Designing a nanobody against a bacterial archease domain

How does a small protein grip a surface where oily side chains sit right beside charged ones? Burying the first is rewarding, while taking water from the second is costly unless they get a new partner. That is the problem posed by our target, a bacterial archease domain-containing protein, at a site spanning helices, a strand and loops.

The target sequence is: MKPRGYRLLPHTADIRLEVRGQDLAGLFATSVTSLFSLLTDRRRVRAAETRTLEVSGRDLEDRLFLLLREALLLFTVDRFLVRSARGKMNRSGVRVEVRGEAFDASRHHAFREIKAVTAHGMVVERIPGGFAARYVIDV

Our binder, a nanobody, starts as: QVQLQESGGGLVQAGGSLRLSCAASGNVSSIRLMGWYRQAPGKEREFVAGIIDEVIIYADSVKGRFTISRDNAKNTVYLQMNSLKPEDTAVYYCAATLSDTLETYWGQGTQVTVSS

This is the structural model for those sequences.
């Protein structure tokens, strides 16, 4: 039986996201956790294990895309759910440390399938108070 | 149990702006999603914008014109509606989904009417 609340979010069309952070490291970390907020109830994910995602890219959008693609693989390949994340920017890339645990059907519910993150139209920009990223995921 | 109170609706000319507010009370610590839906006469209720955890989501029909924000201290979400069109005329409902039961609570709705 599917929980009724899941039907209020779009689940047959691309999901257009906006995430914000006070600095770029925070923005990238939040972008990673945002995927898992759409996949599951992150409040029920224990911060038991640490994984590291590290990517290089030519610009901020390229780095964000590559990071999110690696983050999606944590679930689709490794069945790992992210509770929290912390990021660090460097000259040509970004490193994000995530904490979480393996998917456990007795404790976790996957709300939807995420098929891909779309690179086209992805934007990272400065806003009052920090940075914002806007992008689309395919569900 | 959660109670939702909308405010800010009204009559506005096309091209104008309105700001909707939705204050949550009761068991607010369990709220996972807060957002806005709308229903025009004879149509199905449709998603407008929402916040789940730290992520903001918009329907394509309002992209670039509407902005959702949240004041966590007041347990209130806002919908800033700019460049309004007659097609935006609807009853706007605030909704909140609880993390534990995934039950959804609705406000009473607030009428937005955009005249040409």
């Amino acid at each position: 039986m599917k929980p009724r609340g899941y039907r209020l979010l779009p689940h047959t069309a691309d999901i257009r996201l906006e995430v914000r952070g006070q600095d770029l490291a925070g923005l990238f970390a939040t972008s990673v956790t945002s995927l898992f907020s759409l996949l599951t109830d992150r409040r029920r994910v224990r911060a038991a294990e640490t994984r590291t995602l590290e990517v290089s890219g030519r610009d901020l959008e390229d780095r964000l895309f590559l990071l999110l693609r690696e983050a999606l693989l944590l679930f689709t390949v490794d069945r790992f759910l992210v509770r929290s994340a912390r990021g660090k920017m460097n000259r040509s890339g970004v490193r994000v440390e995530v904490r979480g645990e393996a998917f456990d059907a007795s404790r976790h519910h996957a709300f939807r399938e995420i098929k891909a993150v779309t690179a086209h139209g992805m934007v990272v920009e400065r806003i009052p108070g920090g940075f914002a990223a806007r992008y689309v995921i395919d569900v | 149990q959660v109670q939702l109170q909308e405010s800010g609706g009204g009559l506005v000319q096309a091209g104008g702006s309105l700001r909707l507010s939705c204050a949550a009370s009761g068991n607010v610590s369990s709220i996972r999603l807060m957002g806005w839906y709308r229903q025009a006469p004879g149509k199905e209720r449709e998603f407008v914008a929402g916040i789940i955890d730290e992520v903001i989501i918009y329907a394509d029909s309002v992209k670039g014109r509407f902005t959702i924000s949240r004041d966590n201290a007041k347990n209130t979400v806002y919908l800033q509606m700019n460049s309004l069109k007659p097609e935006d005329t609807a009853v706007y409902y605030c909704a909140a989904t609880l993390s534990d039961t995934l039950e959804t609570y609705w406000g009473q709705g607030t009428q937005v009417t955009v005249s040409s």

All structures and binding effects here are computed, and none is measured. Numbering runs sequentially along each chain, without an antibody scheme. Each trial mutates the best binder so far, the incumbent, and is compared with it.

Trial 1 changes E to Q at position 54 and I to V at position 57, both in CDR2, and S to N at position 99 in CDR3. Predicted affinity is far lower, with no reliable pose. The amide cannot replace E54's salt bridge to target R42, and valine offers target I15 and L17 less to pack against, but we cannot apportion the blame.

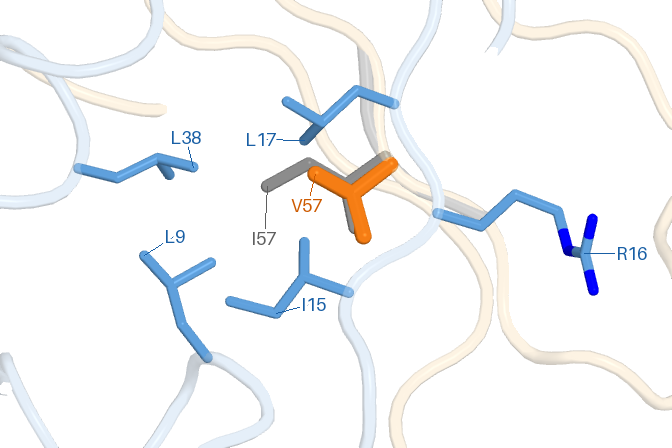
I to V at position 57, overlaid on the earlier pose near target I15 and L17, with the old side chain gray, the new one orange and target residues blue. In every panel, a dashed line is a polar contact in that particular model; only those that persist from model to model count as bonds in the text.

Trial 2 changes S to G at position 30, in CDR1. The calculation strongly disfavors it and cannot place the binder confidently. The serine only grazes target R43, so contacts do not explain this.

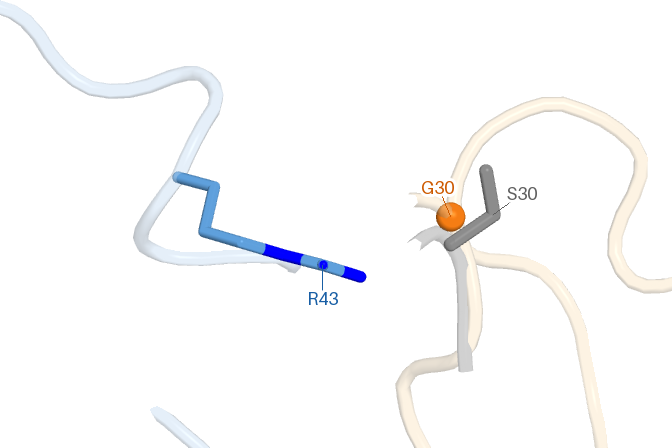
S to G at position 30, beside target R43.

Trial 3 changes I to L at position 56, in CDR2. It comes out ahead in the prediction and becomes the incumbent. Both residues pack against target E18 and pair with it backbone to backbone. Some contacts elsewhere disappear, including binder I31's hydrogen bond to target R43, so the gain has no obvious source.

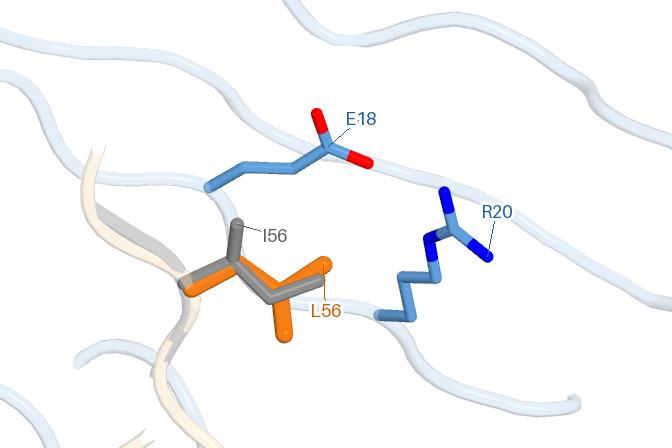
I to L at position 56, near target E18 and R20.

Trial 4 changes E to S at position 54. This is predicted to be very damaging, and the pose becomes uncertain. Glutamate lies against target T30, hydrogen bonds to T33 and pairs with R42. Serine, short and neutral, probably cannot stand in for it.

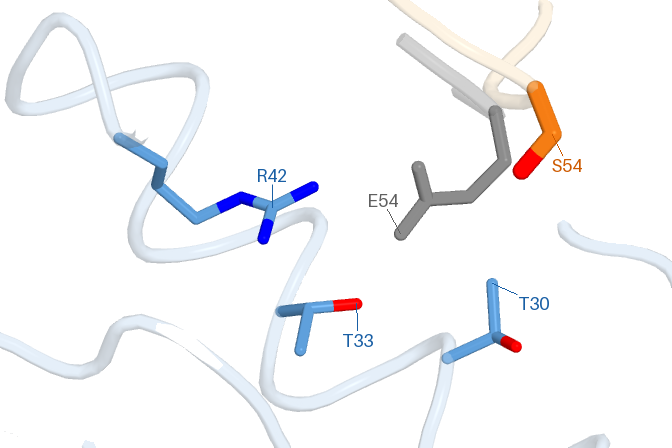
E to S at position 54, with target T30, T33 and R42.

Trial 5 changes L to Y at position 33 in CDR1, L to R at position 56 and I to D at position 57. The variant scores far below the incumbent and has no dependable placement. Binder L33 rests on target L8 and L9, and binder I57 on L9 and L17. Burying aspartate among leucines is a plausible cost, though either other mutation may contribute.

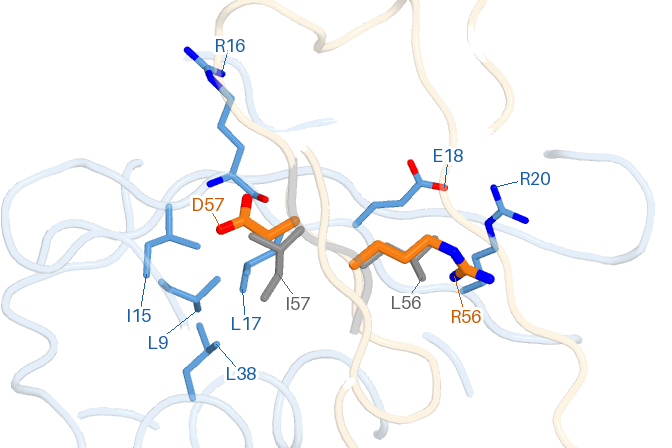
I to D at position 57 and L to R at position 56, overlaid near target L9, L17 and E18.

Trial 6 changes D to Q at position 53 and V to I at position 55 in CDR2, and D to L at position 100 in CDR3. Predicted affinity falls sharply, leaving no trustworthy complex. The aspartates form salt bridges with target R42 and R44 respectively, and losing both may matter more than enlarging the valine beside target L17.

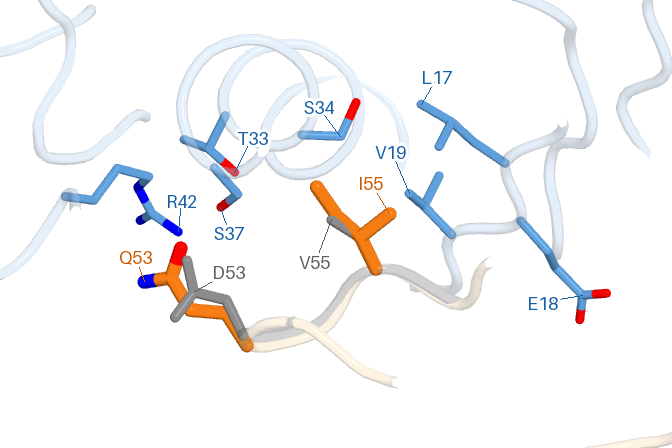
V to I at position 55 and D to Q at position 53, overlaid near target L17, S37 and R42.

Trial 7 changes Y to T at position 58, in CDR2. It is predicted to be tolerated, with no real gain, so the incumbent stays. The backbone hydrogen bond to target R16 gives way to a glancing contact, while binder R32 regains packing against target D41. The aromatic ring seems dispensable.

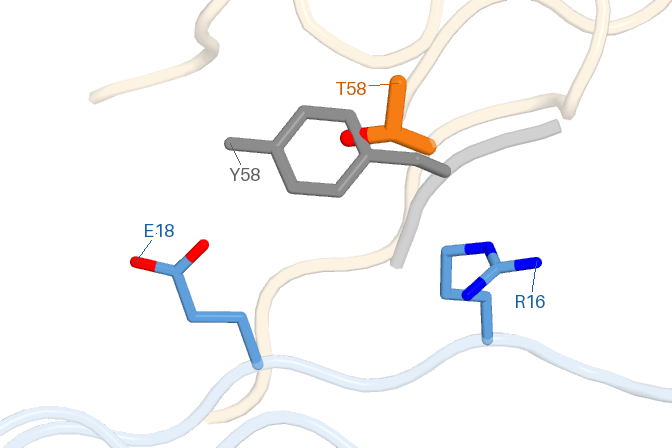
Y to T at position 58, near target R16 and E18.

Trial 8 changes E to D at position 54 and L to P at position 56. The pair falls far behind in the prediction, without a credible pose. Aspartate keeps the charge facing target R42 but shortens its reach. Proline lacks an amide hydrogen and could disrupt backbone pairing with target E18. Either might suffice.

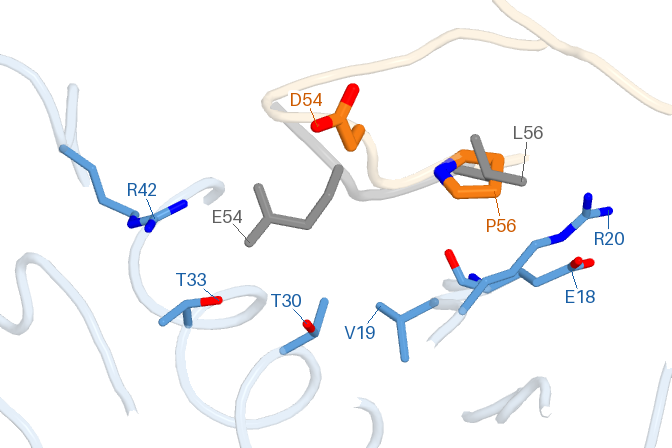
E to D at position 54 and L to P at position 56, overlaid near target E18 and R42.

Trial 9 changes D to Y at position 53. It is heavily disfavored by the calculation, which settles on no clear pose. Aspartate hydrogen bonds to target S37 and pairs with R42. A bulky neutral ring gives up that salt bridge and may also crowd the site.

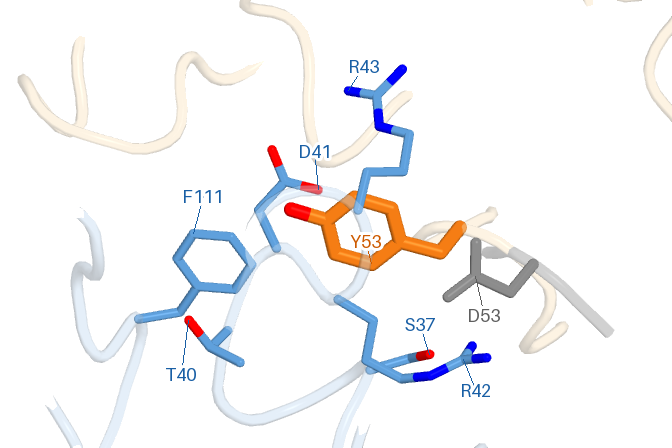
D to Y at position 53, with target S37 and R42.

Trial 10 changes R to K at position 32, in CDR1, and E to K at position 54. Predicted affinity is much lower and the placement unreliable. Binder R32 hydrogen bonds to the backbone of target S37 and T40 and packs on F111, which lysine may imitate poorly. The other lysine puts positive charge beside target R42, a likely repulsion.

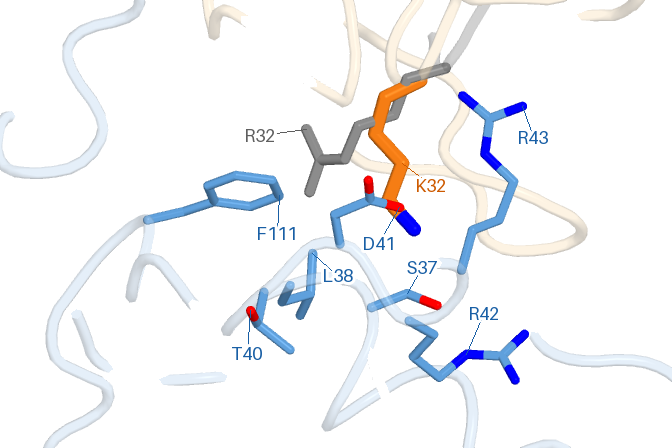
R to K at position 32, near target S37, T40 and F111.

Trial 11 changes D to Y at position 100. It scores far below the incumbent, with the pose in doubt. Tyrosine removes a like charge near target D41 but also the salt bridge to R44. The bridge may matter more, or the ring may simply not fit.

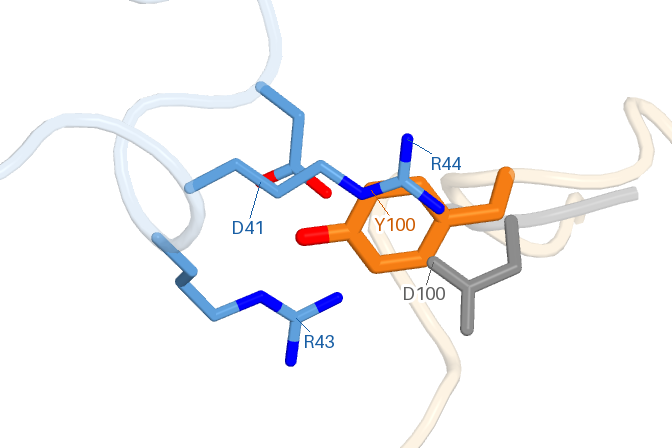
D to Y at position 100, overlaid near target D41 and R44.

Trial 12 changes V to Y at position 55 and S to K at position 99. The predicted damage is severe, and no convincing complex emerges. Valine nestles against target L17, V19 and S34, while serine here hydrogen bonds to target D41 and R43. Both replacements may be too large.

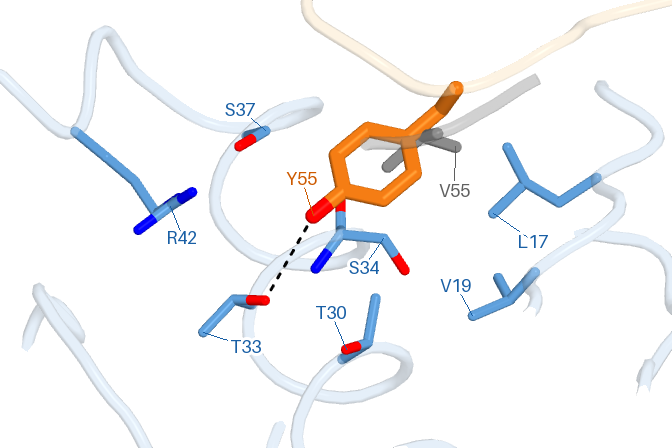
V to Y at position 55, among target L17, V19 and S34.

Trial 13 changes S to G at position 30, R to W at position 32 and V to L at position 55. Predicted affinity is far higher, and all three are carried forward. Binder W32 keeps the hydrogen bond to target S37's backbone and the packing on F111, loses the bond to T40, and adds L38. Binder L55 trades target V19 for L38. Better burial of that leucine is a reasonable explanation, though neither mutation is isolated.

Elsewhere, binder I31 recovers its bond to target R43 and binder I52 meets target S37, while binder E54 and S99 lose their bonds to target T33 and R43 respectively. Notice that G30, still just brushing target R43, was strongly disfavored alone: its effect apparently depends on context.

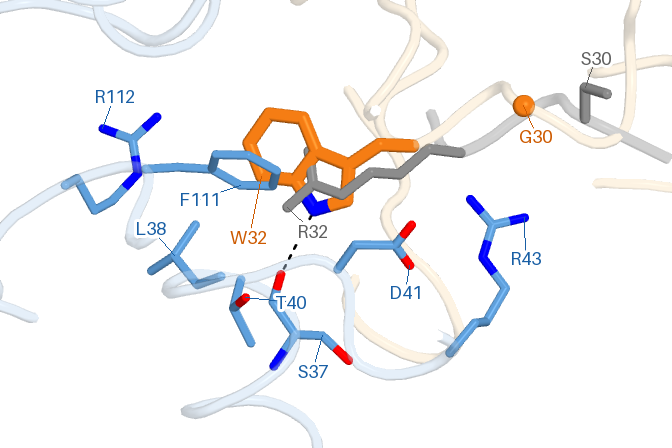
R to W at position 32 and S to G at position 30, near target L38, R43 and F111.

Trial 14 changes Y to E at position 58 and S to D at position 99. The variant lands far behind in the prediction, its pose unresolved. Binder Y58 pairs with target R16 through the backbone, and binder S99 hydrogen bonds to target D41. Since position 58 has accepted threonine, suspicion leans toward setting one aspartate against another.

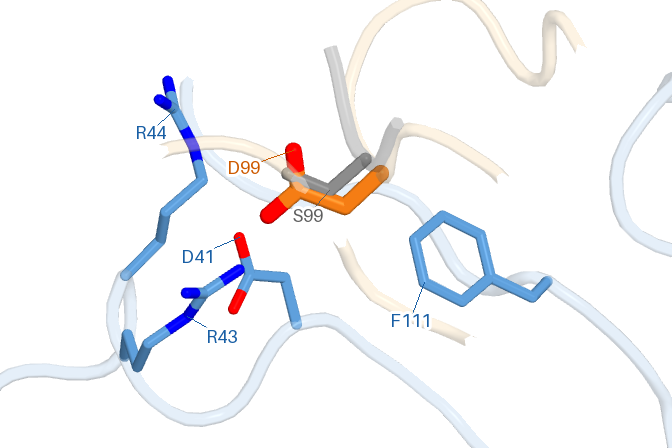
S to D at position 99, overlaid near target D41 and R43.

Trial 15 changes L to K at position 102, in CDR3. Predicted affinity is essentially unchanged, and we keep the incumbent. Leucine packs on target F111, whereas lysine lies against H109, suggesting a forgiving position.

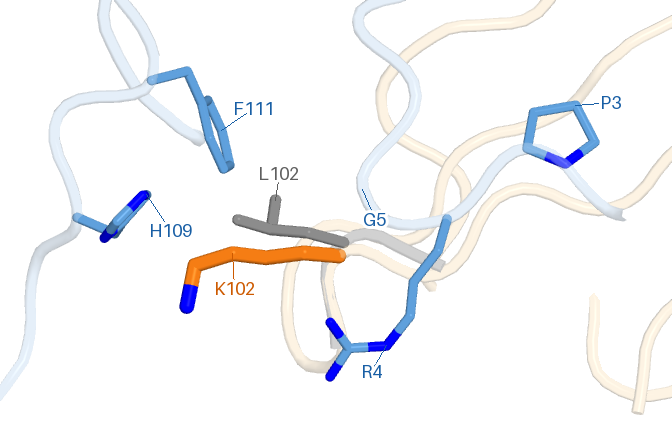
L to K at position 102, near target H109 and F111.

Trial 16 changes I to L at position 57 and T to Y at position 97, in CDR3. The calculation favors the pair, and both are kept. Binder L57 retains the contacts with target L9, I15 and L17. Where threonine hardly reaches target L8, tyrosine covers G5, L8 and F111, making it the likelier contributor, though it is not tested alone. Binder W32 now bonds to target T40's backbone, and binder S99 gains contact with target F111 as binder L102 loses it.

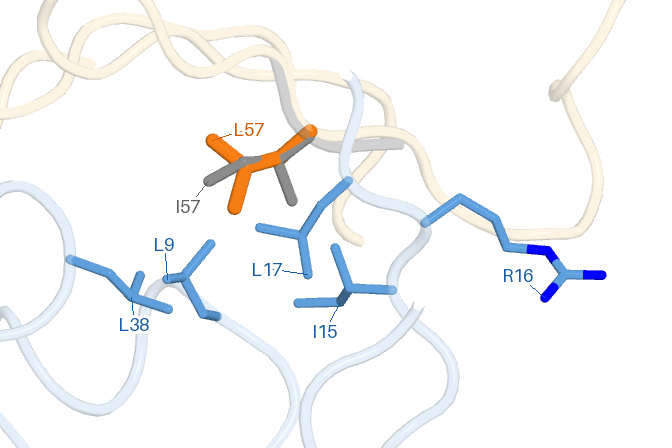
I to L at position 57, with target L9, I15 and L17.

That variant is the overall best, with a confidently modelled interface and predicted affinity far above the start. It carries G30, W32, L55, L56, L57 and Y97.

Its sequence is: QVQLQESGGGLVQAGGSLRLSCAASGNVSGIWLMGWYRQAPGKEREFVAGIIDELLLYADSVKGRFTISRDNAKNTVYLQMNSLKPEDTAVYYCAAYLSDTLETYWGQGTQVTVSS

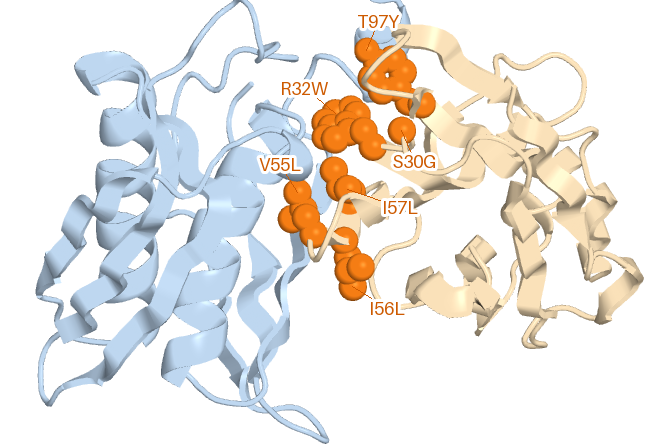
The final complex, with the target pale blue, the binder pale orange and side chains that differ from the start as orange spheres.

So what does this target want? The predictions favor a CDR2 that pairs its backbone with target R16 and E18, sets leucines 55 and 57 against the patch of target L9, I15, L17 and L38, and has leucine at 56. They favor acidic D53 and E54 facing target R42. They also favor, in combination with other mutations, aromatic W32 and Y97 around target F111, with small, polar S99 beside target D41.

Binder positions 58 and 102 appear more flexible. The predictions argue against replacing either CDR2 acid, and against tyrosine at 100, even though D100's salt bridge is absent from the final model. On the weaker evidence of combined mutations, they also discourage proline at 56, a large ring at 55, and charge at 57 or 99.